# Reading a minibinder's interface with Sama_1929

The target is the YcgL domain-containing protein Sama_1929 from Shewanella amazonensis.

Target sequence: MICAVYKSSRKQETYLFVPKRDDFSQVPEPLLQMFGTPLLVMLLPLDRKEKLGIADIDKVRSELAQKGYYLQLPPPKDNLLTQHRRDLGIED

Starting binder sequence: SNLDNLSIKELKKEIEKALEEAKRILKKKSSKYDGASFEVEIEGDENVSIKIFLGSRLVESFVVDKRYAKNNFGFEDMIEDTKEVVIEILQ

Here is the predicted structure of the unmutated complex.
Amino acid sequence: MICAVYKSSRKQETYLFVPKRDDFSQVPEPLLQMFGTPLLVMLLPLDRKEKLGIADIDKVRSELAQKGYYLQLPPPKDNLLTQHRRDLGIED
Amino acid sequence: SNLDNLSIKELKKEIEKALEEAKRILKKKSSKYDGASFEVEIEGDENVSIKIFLGSRLVESFVVDKRYAKNNFGFEDMIEDTKEVVIEILQ
Repeated sequence: MICAVYKSSRKQETYLFVPKRDDFSQVPEPLLQMFGTPLLVMLLPLDRKEKLGIADIDKVRSELAQKGYYLQLPPPKDNLLTQHRRDLGIED
Repeated sequence: SNLDNLSIKELKKEIEKALEEAKRILKKKSSKYDGASFEVEIEGDENVSIKIFLGSRLVESFVVDKRYAKNNFGFEDMIEDTKEVVIEILQ
């Protein structure tokens, strides 16, 4: 499966993966409005990859199959309390 | 790897090399790929545009964003991914 990756025209370091190029029909309209004009940045041979750099490839595959898209947000800024809560098993 | 930090011109050259390797792989499978060719062009400061042809027919066109590729994969993985994508598109 080739998936398509788009960058947000409105949000820095924000990317949208879809399983079919130019098909945003499964993406919620409020998300598309927040995201702005999608700008293609890469095609990925997702079926043959073992990992992605930042994103968890198993999560990407799962969400593409279940929801028809995957939204990659930038890593959260340094938030020691949030990280500490996750280390203790407390959801932030 | 010597592919850790490439200029846009160096990235274009590496993509061209990878696409010629894709063509060699495909030609071992069928002579119909003898007519495969590629246009690889720099667009703006950070994009490499790729067009894929069989004879005169444009099969597919897409872009690789250098900044995205560097920040999310590293250039070595991105170049290999591009080769594999092109093979899959043409098959």

Every structure and outcome here comes from computational prediction, and none has been measured.

## Trial 1: F62I

The binder's Phe62, on strand 3, rests against the target's Leu43. What happens when a branched side chain replaces its ring?

Prediction: The ranking holds steady, and the starting design remains the baseline. Ile62 still meets Leu43, suggesting that this contact does not need a ring.

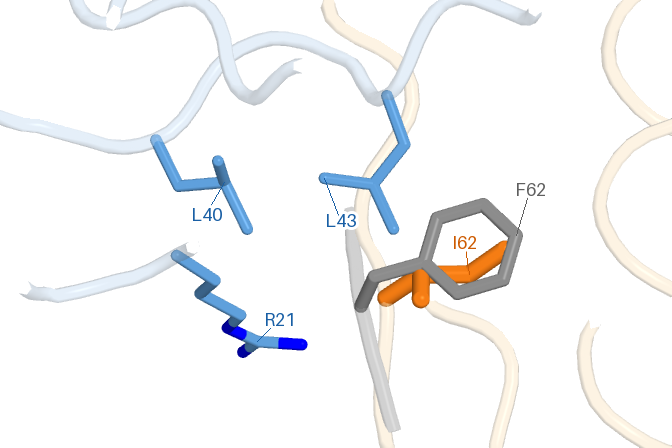
F62I is shown with the old side chain in gray, the new one in orange, and target residues Arg21, Leu40 and Leu43 in blue. Dashes in these pictures mark polar contacts in a single prediction; the text follows the consensus of the predictions, so the two can differ.

## Trial 2: Y68Q+N72F+E88W

Binder Tyr68 lies against target Val5, Tyr15, Val41 and Met42. Binder Asn72 hydrogen-bonds with target Gly53 and Gln72, while binder Glu88 touches target Ile2 and pairs with Arg48 near the like-charged Asp47. How does replacing all three play out?

Prediction: A large predicted loss, so the changes are dropped. The binder cannot be placed reliably on the target, leaving no contacts to interpret and no single change to blame.

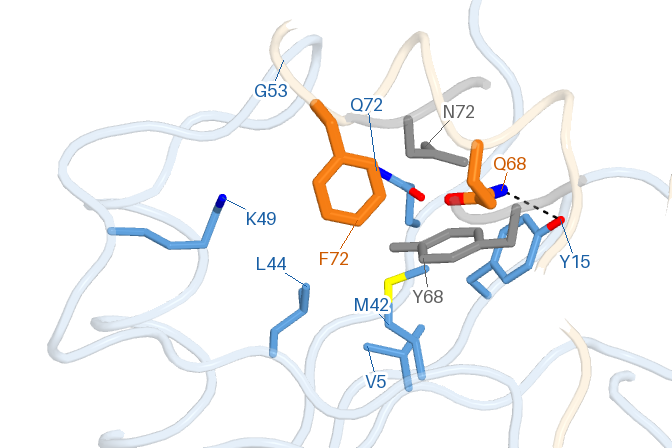
Y68Q+N72F is shown near target residues including Val5, Tyr15, Met42, Gly53 and Gln72.

## Trial 3: Y68L

What if only binder Tyr68, on helix 2, changes, offering leucine to the target's Val5, Tyr15, Val41 and Met42?

Prediction: The design ranks lower, and tyrosine stays. Leu68 keeps the other partners but loses Val5, and the salt bridge from binder Asp65 to target Lys7 disappears. Leucine is probably too short to span this patch.

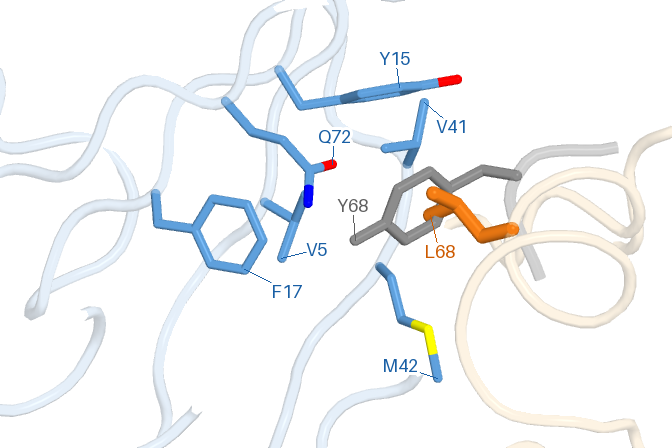
Y68L appears among target residues including Val5, Tyr15, Val41 and Met42.

## Trial 4: F62M

Back where binder Phe62 meets target Leu43, what does a flexible methionine do?

Prediction: No appreciable difference, so phenylalanine stays. Met62 also touches Leu43, which seems to accept hydrophobic partners of several shapes.

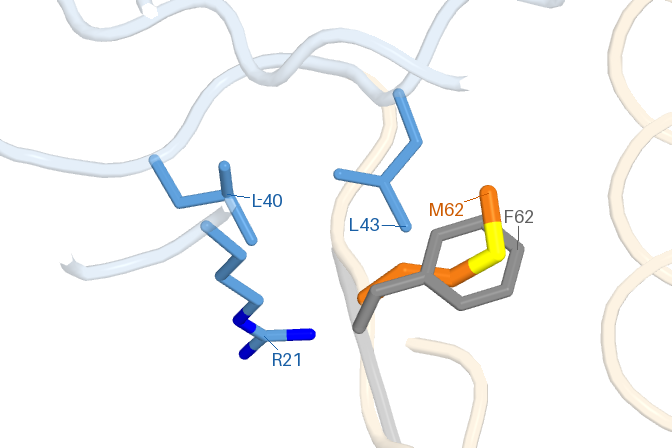
F62M is shown beside target Arg21, Leu40 and Leu43.

## Trial 5: F73L

Binder Phe73, on helix 2, contacts the target's Met42, Leu44 and Leu52. How does the smaller leucine fare here?

Prediction: A large predicted gain makes F73L part of the baseline. Leu73 keeps Met42 and Leu44 but gives up Leu52. Binder Val64 now reaches target Met42, and binder Asp77 forms a salt bridge with target Lys51. Removing the ring may let the neighbouring surfaces settle together.

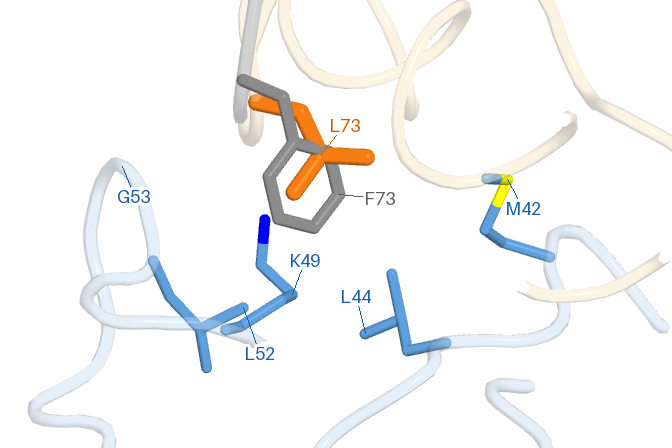
F73L is shown with target Met42, Leu44, Lys49, Leu52 and Gly53.

## Trial 6: N72T

Binder Asn72, also on helix 2, shares a backbone hydrogen bond with target Gly53 and another hydrogen bond with target Gln72. What follows from a switch to threonine?

Prediction: It ranks slightly higher and becomes the baseline. Thr72 trades those bonds for a backbone hydrogen bond and packing with target Ile54, and the Asp77 salt bridge from the binder is lost. Threonine's methyl group may suit this hydrophobic loop residue.

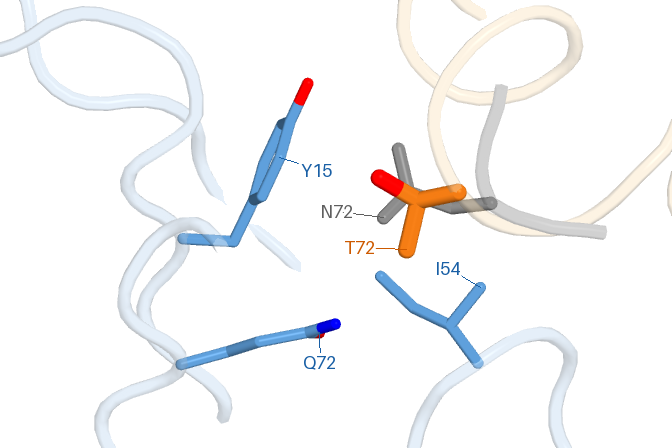
N72T appears beside target Tyr15, Ile54 and Gln72.

## Trial 7: T72N+M78A+E88M

Binder Thr72 engages target Ile54. On binder helix 3, Met78 touches target Met42, and Glu88 now contacts only target Ile2. What comes of restoring asparagine, shortening Met78 and removing the charge at 88?

Prediction: The combination ranks higher, and all three changes enter the baseline. Asn72 regains its earlier bonds, Ala78 only grazes Met42, and Met88 lies against target Ile2, Pro45 and Arg48. Methionine plausibly suits this partly nonpolar surface, but no change is tested alone here, so the credit belongs to the set.

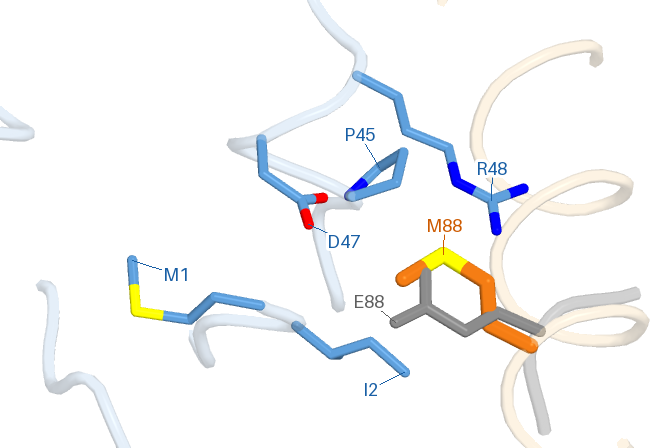
E88M is shown with target Met1, Ile2, Pro45, Asp47 and Arg48.

## Trial 8: F53Y

Binder Phe53, on strand 2, makes no lasting contact with the target. Does adding a hydroxyl matter?

Prediction: The result is level with the baseline, which stands. Tyr53 finds no consistent partner either, probably because it lies away from the interface.

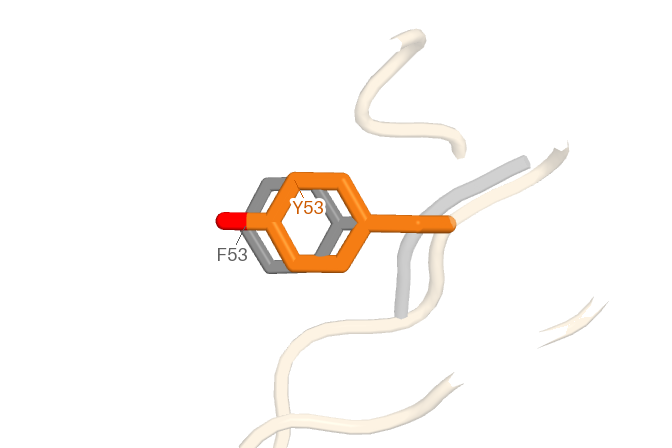
F53Y is shown with no target residue near enough to draw.

## Trial 9: N72Q

Binder Asn72 again bonds with target Gly53 and Gln72. What does lengthening its side chain by one carbon do?

Prediction: Neither gain nor loss, so asparagine stays. The new glutamine keeps the bond to target Gln72, touches target Tyr15 and moves its backbone bond to target Ile54. Either amide appears to fit.

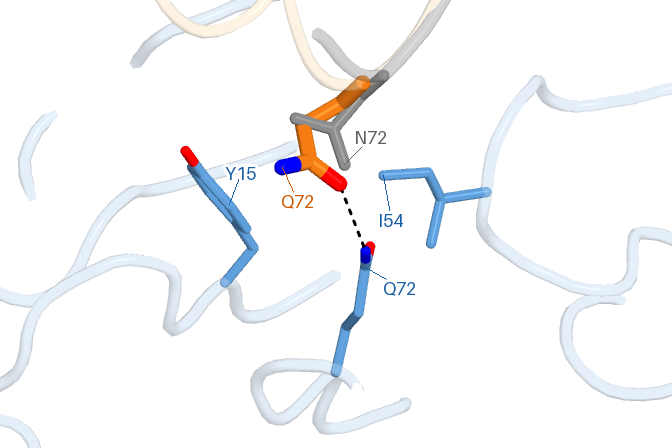
The binder's N72Q is shown near target Tyr15, Ile54 and Gln72.

## Trial 10: E84Q

Binder Glu84, on helix 3, leans on target Pro45 and forms a salt bridge with target Arg48. How much does its charge count?

Prediction: The ranking hardly moves, and glutamate is retained. Gln84 still touches Pro45 and hydrogen-bonds to Arg48, which may compensate for the lost ion pair.

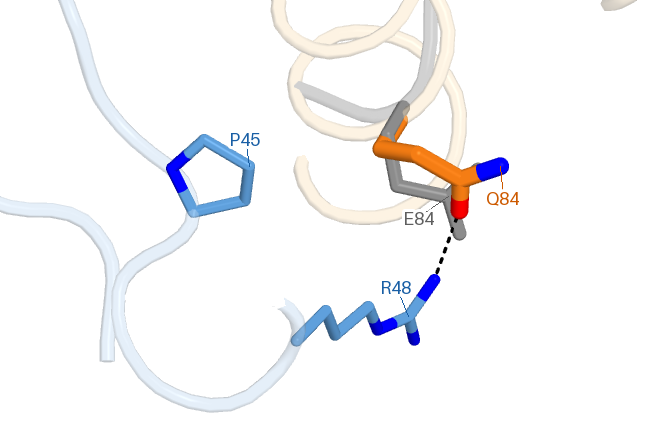
E84Q appears beside target Pro45 and Arg48.

## Trial 11: N71R

Binder Asn71, on helix 2, only brushes target Ile54. What might a long, positive side chain do?

Prediction: The design ranks about the same and is not carried forward. Arg71 forms salt bridges with target Glu13 and Glu91 but also lies against the positive target Arg86. Repulsion and the cost of shedding water may offset the new pairs.

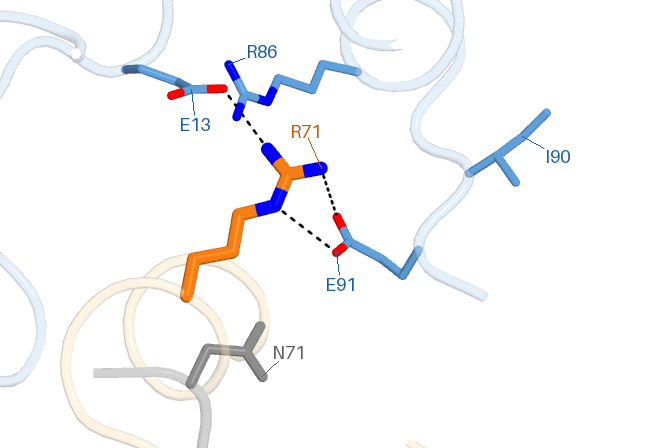
N71R is shown with target Glu13, Arg86, Ile90 and Glu91.

## Trial 12: E60D

Binder Glu60, on strand 3, forms a salt bridge with target Arg21. What happens with a shorter acid?

Prediction: Essentially a tie, leaving the baseline in place. Asp60 keeps the bridge, perhaps because arginine is flexible enough to meet either length.

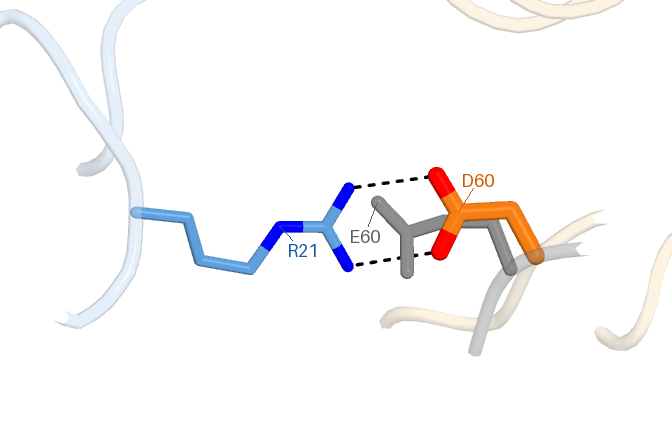
E60D is shown beside target Arg21.

## Trial 13: V64I

Binder Val64, on strand 3, sits against target Met42. Does an extra carbon make a difference?

Prediction: Little changes, and valine stays. Ile64 touches the same residue, so the added bulk apparently finds nothing new to cover.

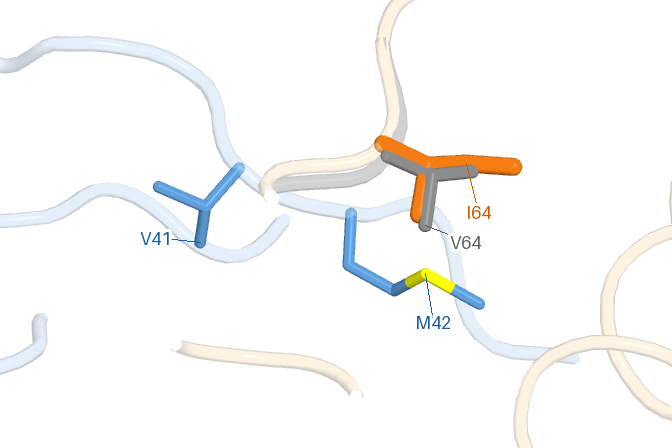
V64I appears near target Val41 and Met42.

## Trial 14: V63A+V85I+I89Y

Binder Val63, on strand 3, contacts target Leu40 and Val41. On binder helix 3, Val85 meets target Ile2, Leu43, Leu44 and Pro45, while Ile89 skims target Ile2 and Leu43. What if bulk shifts from strand to helix?

Prediction: No net change, and the baseline holds. Ala63 nearly loses contact, Ile85 keeps its partners, and Tyr89 settles against Ile2 and Leu43, while binder Met88 loses target Pro45. These effects may cancel, though the trial cannot separate them.

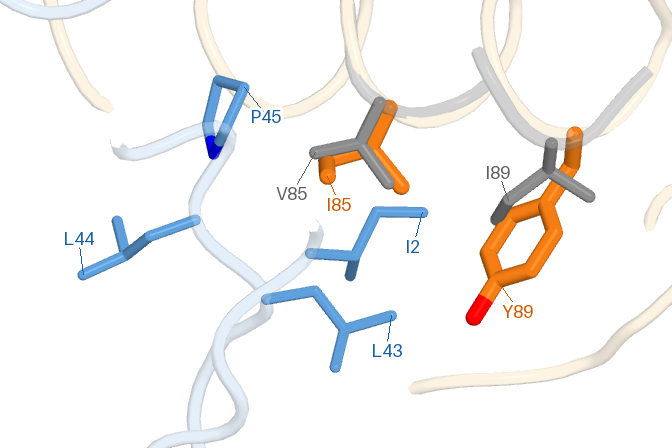
V85I+I89Y is shown with target Ile2, Leu43, Leu44 and Pro45.

## Trial 15: Y68F

Binder Tyr68 still covers target Val5, Tyr15, Val41 and Met42. What happens without its hydroxyl?

Prediction: The two designs rank alike, so tyrosine remains. Phe68 keeps those partners and adds target Phe17. Alongside the predicted loss with leucine, this suggests that the ring matters more than the hydroxyl.

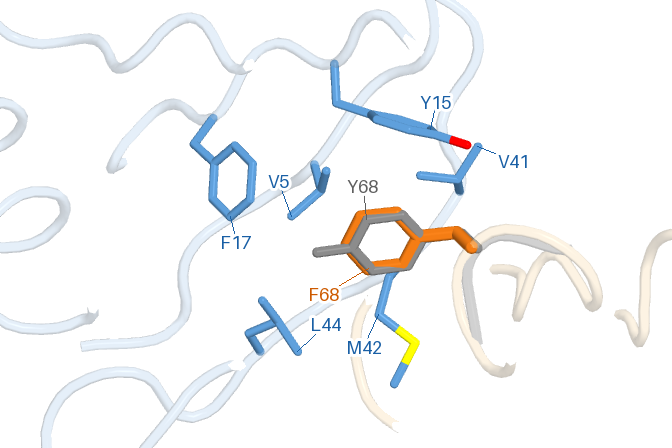
Y68F appears among target Val5, Tyr15, Phe17, Val41, Met42 and Leu44.

## What the target wants

The best design comes from trial 7 and ranks far higher than the start. It carries F73L+M78A+E88M, with position 72 back at asparagine.

Final binder sequence: SNLDNLSIKELKKEIEKALEEAKRILKKKSSKYDGASFEVEIEGDENVSIKIFLGSRLVESFVVDKRYAKNNLGFEDAIEDTKEVVIMILQ

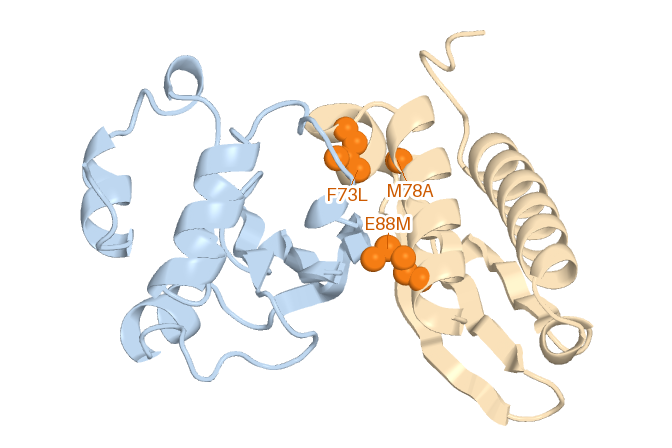
The final complex shows the target in pale blue and the binder in pale orange, with side chains that differ from the start as orange spheres.

The predictions favor hydrophobic cover along the target's Leu40 to Pro45 strand, supplied by binder positions 62 to 64, 68, 73 and 85, with a backbone hydrogen bond from binder Asp65 to target Val41. On the binder, they favor an aromatic ring at 68 and leucine over phenylalanine at 73. Methionine at 88 and alanine at 78 are supported only as part of a combination. Position 62 accepts varied hydrophobic side chains, and 72 accepts uncharged polar ones.

Around this core, binder acids at 60, 65, 77, 81 and 84 meet target Arg21, Lys7, Lys51, Lys49 and Arg48, respectively, although glutamine serves about as well at 84. Extra salt bridges from binder position 71 bring no predicted gain. The predictions favor avoiding leucine at 68, phenylalanine at 73 and the combination Y68Q+N72F+E88W.